A leucine, the middle one of three in a row along a strand, marked the centre of this site on the C-terminal domain of GspB, a type II secretion protein from Pseudomonadota. The binder was a nanobody, numbered here sequentially rather than by an antibody scheme. All structures and outcomes below were computed, and none was tested at the bench.

Target: MRFSDLPVEVQVEIPKLQITVHAYSPVPKERLVGINDLLLREGGSVSPDLKLEQITPDGMVMTYKGYRFRRGVR

Starting nanobody: QVQLVESGGGLAQAGGSLRLSCAASGRTSSIDTVAWFRQPPGKEREFVAAGTRGTTTTYYADSVKGRFTISRDNAKNTVYLQMNSLKPEDTAVYYCAAQPKNDENFSRSDDYWGQGTQVTVSS

Backbone model:
């Protein structure tokens, strides 16, 4: 599901995420995403409830309170 | 605990160069990734560059790619940011940050931060 498909009350709980770097690679250990002032690999957390599950070539998959959604780099 | 101290900031003219140092002390063997961030006047902190243990993989923000180079001296536990072709837009407080070694599916990129070093680039 895309971020825009989440319930509106869930969307407003998720803080604005500035994507500062998005590095995809076929080699998983070389993948990296910068979100605000954090650098995360797959499995890292933005906050206790907001996790970076997967880095994809055109964005990422995140989870928030049981909701799994896709997000682009913008 | 890990302590990070930045140095090498100062005043440069456009087109000039500076080299920043980030010296680490304490339990440095727990560090996986060292990154540089900067906070321009009146703006939020932004990513600049990062390098991982082993240094074969480096990452740069688009705005600095080709001008800045991250490197390390493992004997001194020091990471450098070589800044060439400086622009007034590079004016900021520069911070180094260290991410602990983390092989789980969860990681925080920046558990340790230095105090920052000012870089000012005049036109």
């Amino acid at each position: 599901m895309r971020f825009s498909d989440l319930p509106v009350e869930v969307q407003v709980e998720i803080p604005k995420l500035q994507i500062t770097v998005h590095a995809y690679s076929p080699v998983p250990k070389e993948r990296l995403v910068g979100i605000n002032d954090l650098l995360l690999r797959e499995g890292g957390s933005v906050s206790p409830d907001l996790k970076l599950e997967q880095i994809t070539p055109d964005g990422m998959v995140m989870t928030y309170k049981g909701y799994r959604f896709r997000r682009g780099v913008r | 605990q890990v302590q990070l101290v930045e140095s090498g900031g100062g005043l440069a003219q456009a087109g000039g160069s500076l080299r920043l140092s980030c010296a680490a002390s304490g339990r440095t063997s727990s560090i996986d990734t060292v990154a540089w961030f900067r906070q321009p006047p009146g703006k939020e902190r932004e990513f600049v560059a990062a390098g991982t243990r082993g240094t074969t993989t480096t990452y740069y923000a688009d705005s600095v790619k080709g001008r800045f180079t991250i490197s390390r001296d493992n004997a001194k536990n020091t990471v450098y940011l070589q800044m060439n072709s400086l622009k007034p837009e590079d004016t900021a407080v520069y911070y180094c940050a260290a991410q602990p070694k983390n092989d789980e599916n969860f990681s925080r990129s920046d558990d340790y931060w230095g105090q920052g070093t000012q870089v000012t680039v005049s036109s």

Initially, the binder's framework residues F37 and F47 lay against that leucine, target L39, while CDR2 met target A23, E30 and L32. Each trial edited the incumbent, the best design up to that point.

## Trial 1: positions 57 and 108

T57->V in CDR2 and R108->K in CDR3 left predicted binding about level, and neither was kept. Valine touched target E30 as threonine had, while lysine lost arginine's faint contact with target L39 and L40. Binder N105 picked up target G44 and S45, to no net benefit.

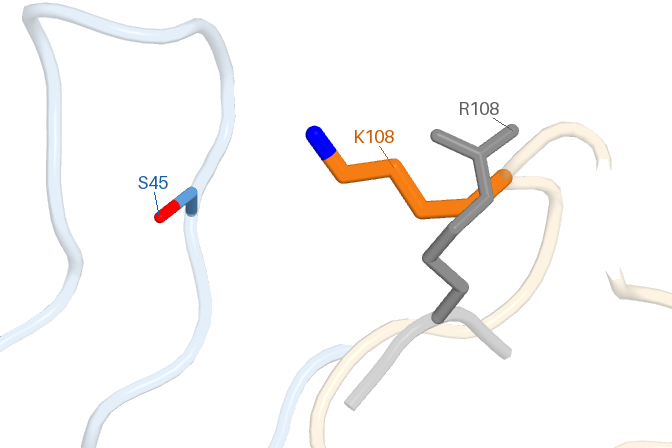
R108->K near target S45, with the old binder laid onto the new pose; close-ups show old side chains gray, new ones orange and target residues blue. Only one of the repeated predictions is pictured each time, with dashes for its possible hydrogen bonds; the discussion ignores those that don't recur across predictions.

## Trial 2: position 33

T33->L in CDR1 came out ahead in the prediction and was kept. Threonine had only grazed target R41, whereas leucine reached target L32 and L39, probably covering a greasy patch the shorter residue left open.

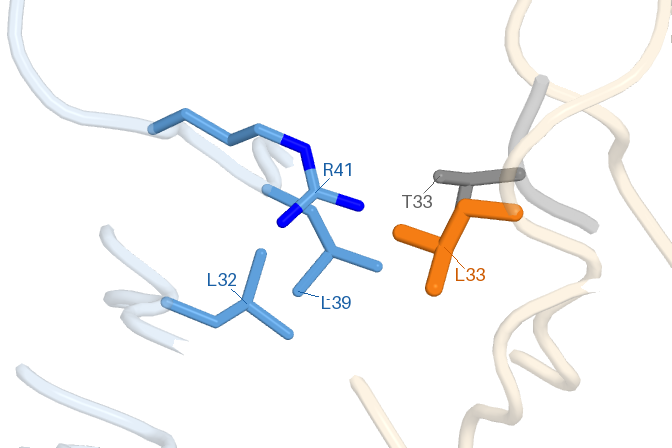
T33->L with target L32, L39 and R41.

## Trial 3: position 106

F106->H in CDR3 made little predicted difference and was dropped. Phenylalanine had skimmed target G44 and S45, and histidine skimmed L38 and S45, so neither ring was much engaged.

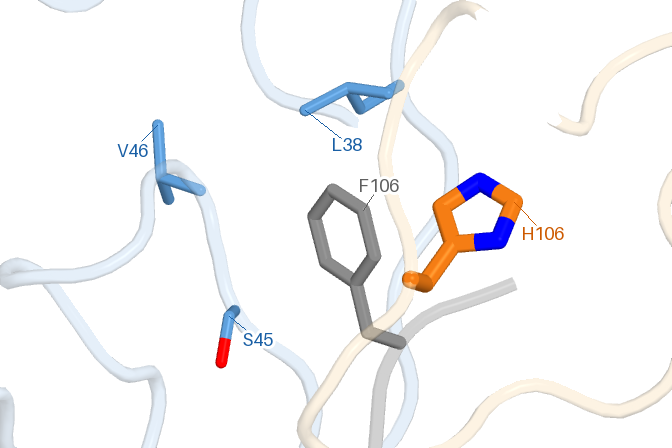
F106->H with target L38, S45 and V46.

## Trial 4: positions 33 and 59

L33->Q in CDR1 with Y59->F in CDR2 fell far behind in the prediction. The variant could not be placed reliably on the target. Leucine had covered target L32 and L39, and tyrosine had lain against A23, E30 and L32 while hydrogen-bonding to E30's backbone. Either the polar glutamine or the missing hydroxyl could have been responsible.

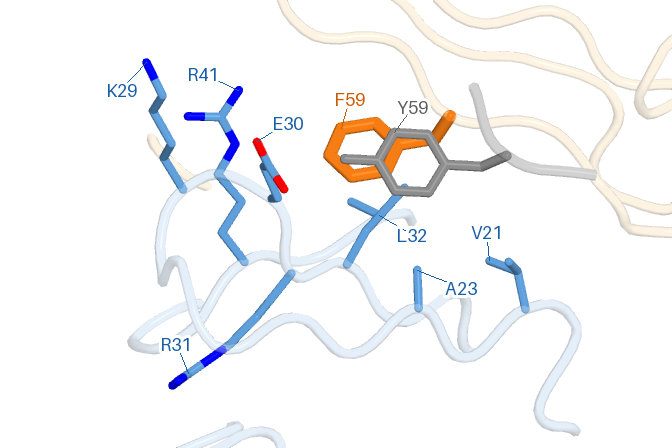
Y59->F with target A23, E30, L32 and their neighbours.

## Trial 5: positions 35, 59 and 108

A35->V in CDR1, Y59->H and R108->K were predicted to diminish binding sharply. Again no dependable pose emerged. Alanine had just reached target L39, and arginine had by now salt-bridged target D37 and touched L38. Losing tyrosine's contacts was a plausible cause, though not an isolated one.

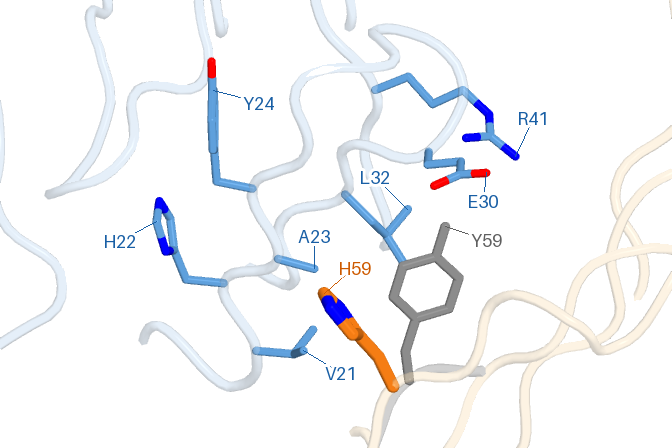
Y59->H, laid onto the earlier design's pose, with target A23, E30, L32 and their neighbours.

## Trial 6: position 104

With E104->D in CDR3, the prediction hardly moved, and the incumbent stayed. Glutamate's backbone hydrogen bond to target G44 gave way to aspartate's light touch on R41, suggesting that bond mattered little.

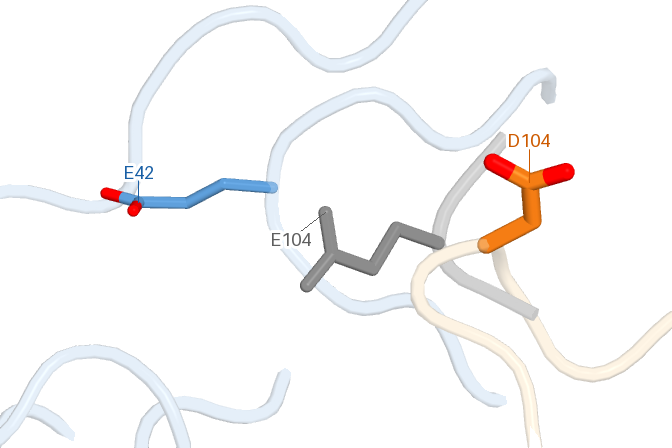
E104->D beside target E42.

## Trial 7: positions 99 and 104

Q99->L and E104->L, both in CDR3, were predicted to boost binding and were carried forward. Position 99 lost its hydrogen bond to target L39's backbone. Position 104 traded its G44 bond for contact with target R41, whose long hydrocarbon stem can suit a leucine. Binder F106 also took over from L33 against target L39, so the credit could not be assigned.

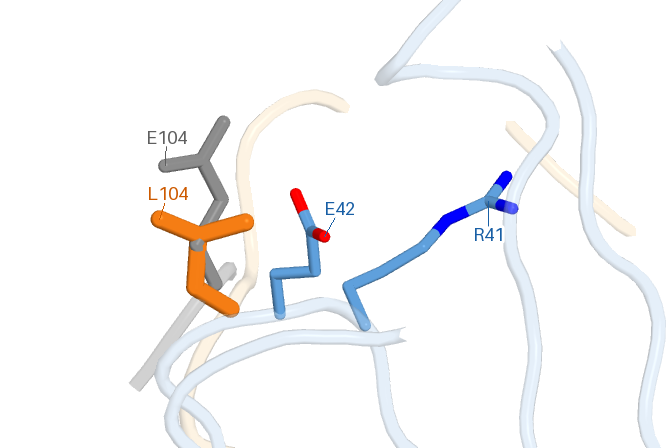
E104->L with target R41 and E42.

## Trial 8: positions 52, 57 and 105

T52->L and T57->V in CDR2, with N105->V in CDR3, came out ahead in the prediction and made the new incumbent. Leucine reached target K29 and E30, where threonine had held nothing steadily. V57 rested against E30 instead of hydrogen-bonding to it. V105 swapped a bond to target S45's backbone for contact with L38, L40, G44 and S45. The added nonpolar surface probably helped, although binder L104 slipped off R41.

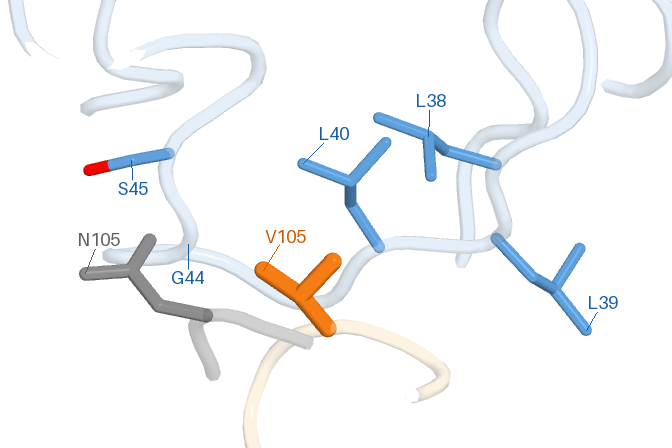
N105->V with target L38 to L40, G44 and S45, the old binder laid onto the new pose.

## Trial 9: positions 33 and 104

L33->T and L104->V landed behind the incumbent in the prediction. Threonine hydrogen-bonded to target R41 but gave up L32. Valine kept leucine's backbone bond to R41 and its contact with G43 and G44, and also leaned on R41. Given trial 2, position 33 was the likelier cause, and binder V105 lost target L38 as well.

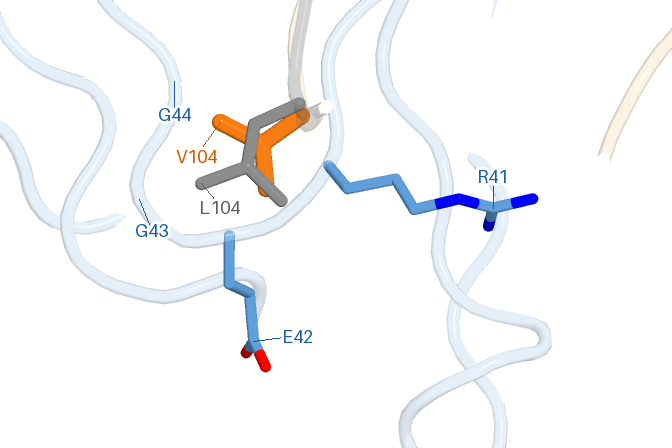
L104->V with target R41 through G44.

## Trial 10: positions 55, 59 and 99

T55->D and Y59->L in CDR2, together with L99->I, greatly diminished predicted binding. No trustworthy placement was found. T55 and L99 had only brushed target K29 and R41, respectively, making the well-engaged Y59 the main suspect, since leucine offers neither its ring nor its hydroxyl.

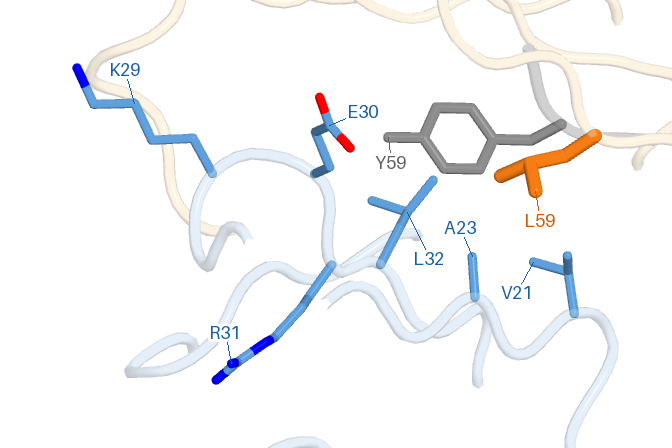
Y59->L with target A23, E30, L32 and their neighbours.

## Trial 11: position 55

T55->H came out behind in the prediction. Histidine touched and hydrogen-bonded to target K29, which threonine had scarcely reached. The extra contact did not explain the loss.

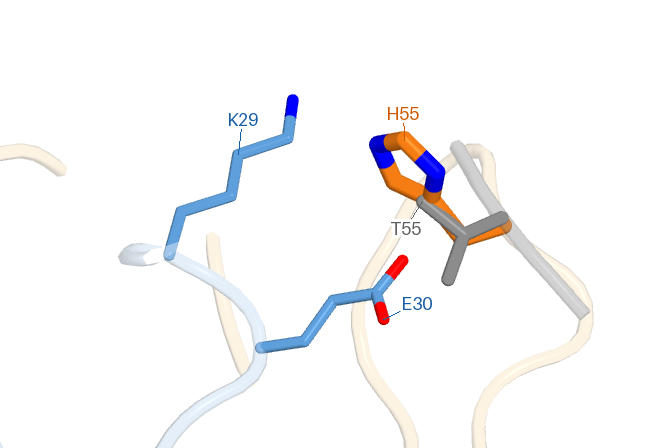
T55->H with target K29 and E30.

## Trial 12: positions 33 and 108

The pair L33->Y and R108->Y was predicted to diminish binding. Y33 kept target L32 and added R41 and a hydrogen bond to K29's backbone. Y108 only grazed target D37, forfeiting arginine's salt bridge, which may have outweighed those additions.

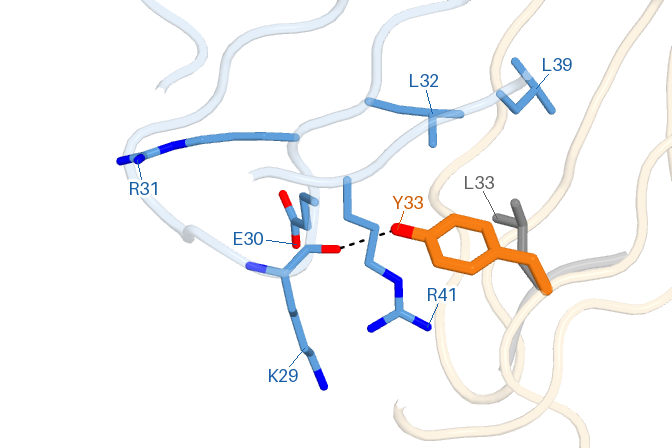
L33->Y with target K29, L32, R41 and their neighbours.

## Trial 13: position 106

F106->L boosted predicted binding and joined the incumbent. Both residues lay against target L39 and shared a backbone-to-backbone hydrogen bond with it. The contacts gave no explanation, though the smaller leucine may have fitted more easily.

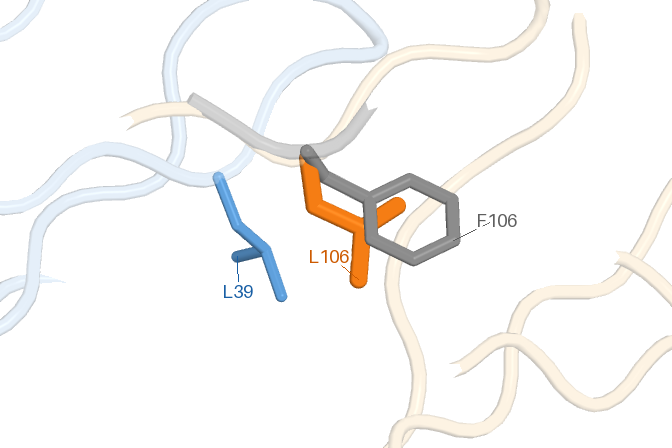
F106->L with target L39.

## Trial 14: position 106

L106->W put the design far behind in the prediction. Tryptophan kept the same contact and bond with target L39, while binder V105 gained target S45 and L104 lost G44. Such small shifts hardly explained the drop, but crowding would fit the order of leucine, then phenylalanine, then tryptophan.

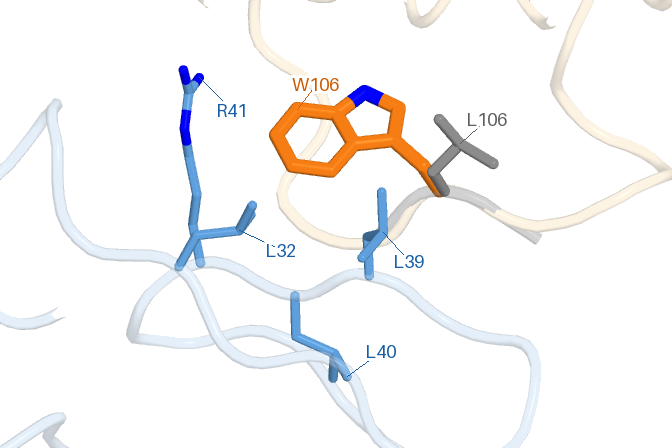
L106->W with target L32, L39, L40 and R41.

## Trial 15: positions 57, 103 and 104

V57->P, with D103->L and L104->F in CDR3, was predicted to diminish binding greatly. Proline still touched target E30, and position 103 remained at the fringe of R41. F104 kept the backbone bond to R41 but lay only against G43, losing side-by-side contact with R41 and G44. Binder D32 gained R41, and binder F37 lost target L39. A bulky ring or rigid proline may have disturbed the fit.

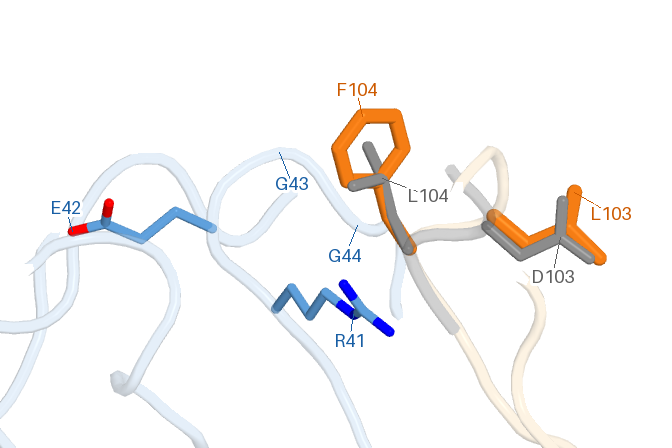
L104->F and D103->L with target R41 through G44.

## Trial 16: position 32

D32->E in CDR1 finished about even in the prediction and was not adopted. Both acids salt-bridged target R41. Glutamate's added contact with that arginine, and binder L52's with target K29, brought no clear gain.

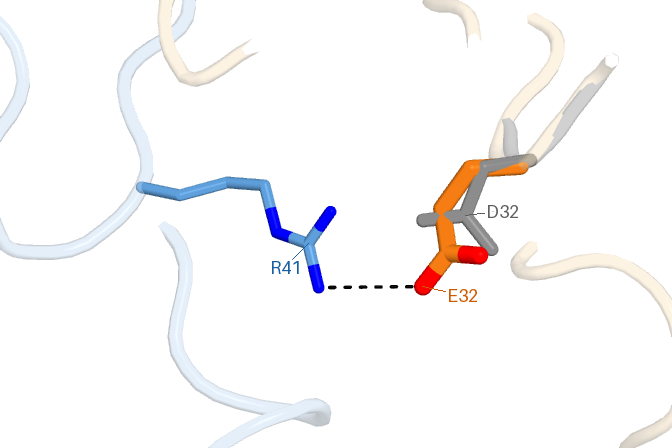
D32->E with target R41.

## Trial 17: positions 57 and 105

V57->L and V105->I came out behind in the prediction. L57 still met target E30, while I105 kept target L40 and G44 but exchanged L38 for S45. Both edits added bulk, perhaps more than one of these spots could take.

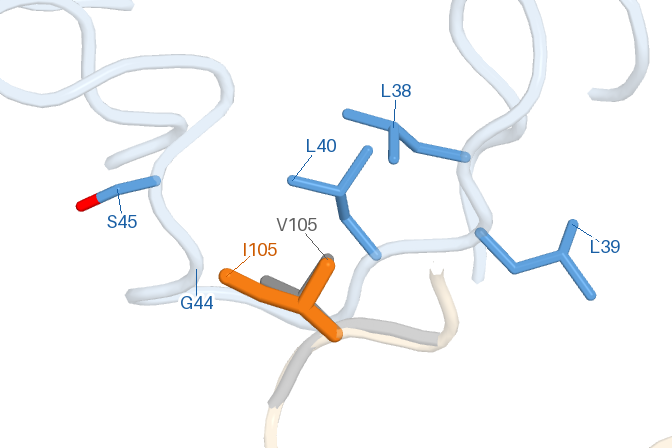
V105->I with target L38 to L40, G44 and S45.

## Trial 18: positions 32 and 54

D32->Y, with G54->D in CDR2, was predicted to boost binding, and both were kept. Tyrosine replaced the salt bridge to target R41 with close contact, as aromatic rings often do with arginine, and hydrogen-bonded to target K29's backbone. Binder K101's backbone also bonded to R41. Position 54 had no lasting contact either way, so tyrosine was the likelier contributor.

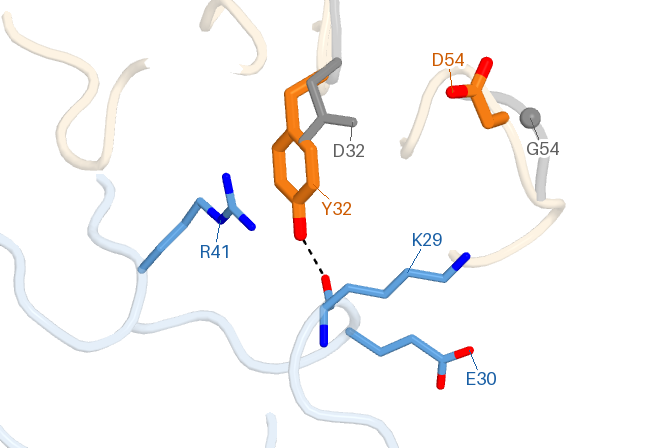
D32->Y and G54->D with target K29, E30 and R41.

## Trial 19: positions 57 and 111

V57->A, with D111->G in CDR3, came out ahead in the prediction, and both were retained. Alanine still touched target E30, while position 111 stayed clear of the target. Binder T55 gained a hydrogen bond to E30, and Y32 settled against target K29. The smaller alanine may have let CDR2 approach more closely, but neither edit was tried alone.

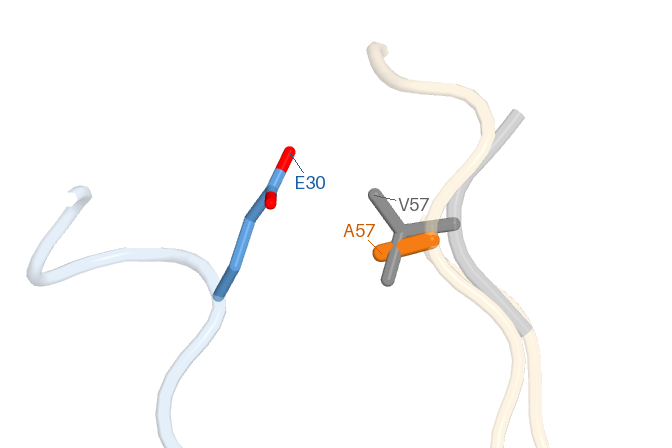
V57->A with target E30.

## The resulting design

Trial 19 gave the best design overall, far ahead of the start in the prediction and with a confidently modelled interface.

Final nanobody: QVQLVESGGGLAQAGGSLRLSCAASGRTSSIYLVAWFRQPPGKEREFVAAGLRDTTATYYADSVKGRFTISRDNAKNTVYLQMNSLKPEDTAVYYCAALPKNDLVLSRSDGYWGQGTQVTVSS

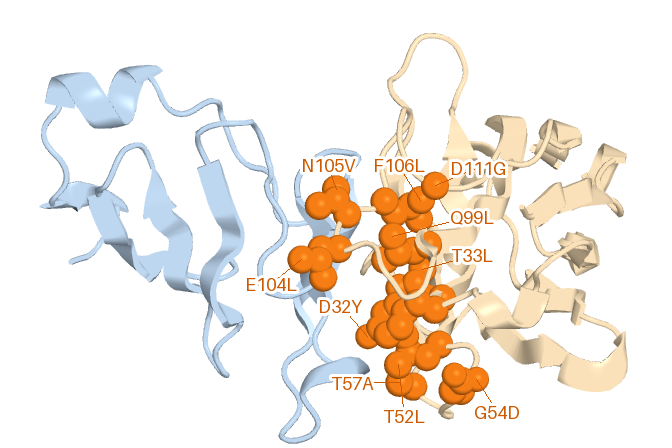
The final complex, with the target pale blue, the binder pale orange and side chains that differ from the start as orange spheres.

## What this target wants

The predictions favored nonpolar cover for the target's strand leucines: binder F37, F47 and L106 against L39, L33 against L32, and V105 against L38 and L40. Binder L106 and L104 also paired their backbones with target L39 and R41.

Around the target's charged residues, the favored designs mixed close contact with hydrogen bonds. Binder Y32, L99 and L104 surrounded R41, while L52, T55 and a small A57 met E30. Binder Y59 spanned target A23 and L32 and bonded to E30's backbone. Every variant replacing it lost a reliable pose, though each carried other edits too.

The clearest things to avoid in the predictions were tryptophan at binder position 106, histidine at 55 and a return to threonine at 33. Extra bulk at 57, 104 or 105 and loss of R108 were suspect only in combination with other edits. Modest, well-fitted side chains generally did better in the models than ones that simply added contacts.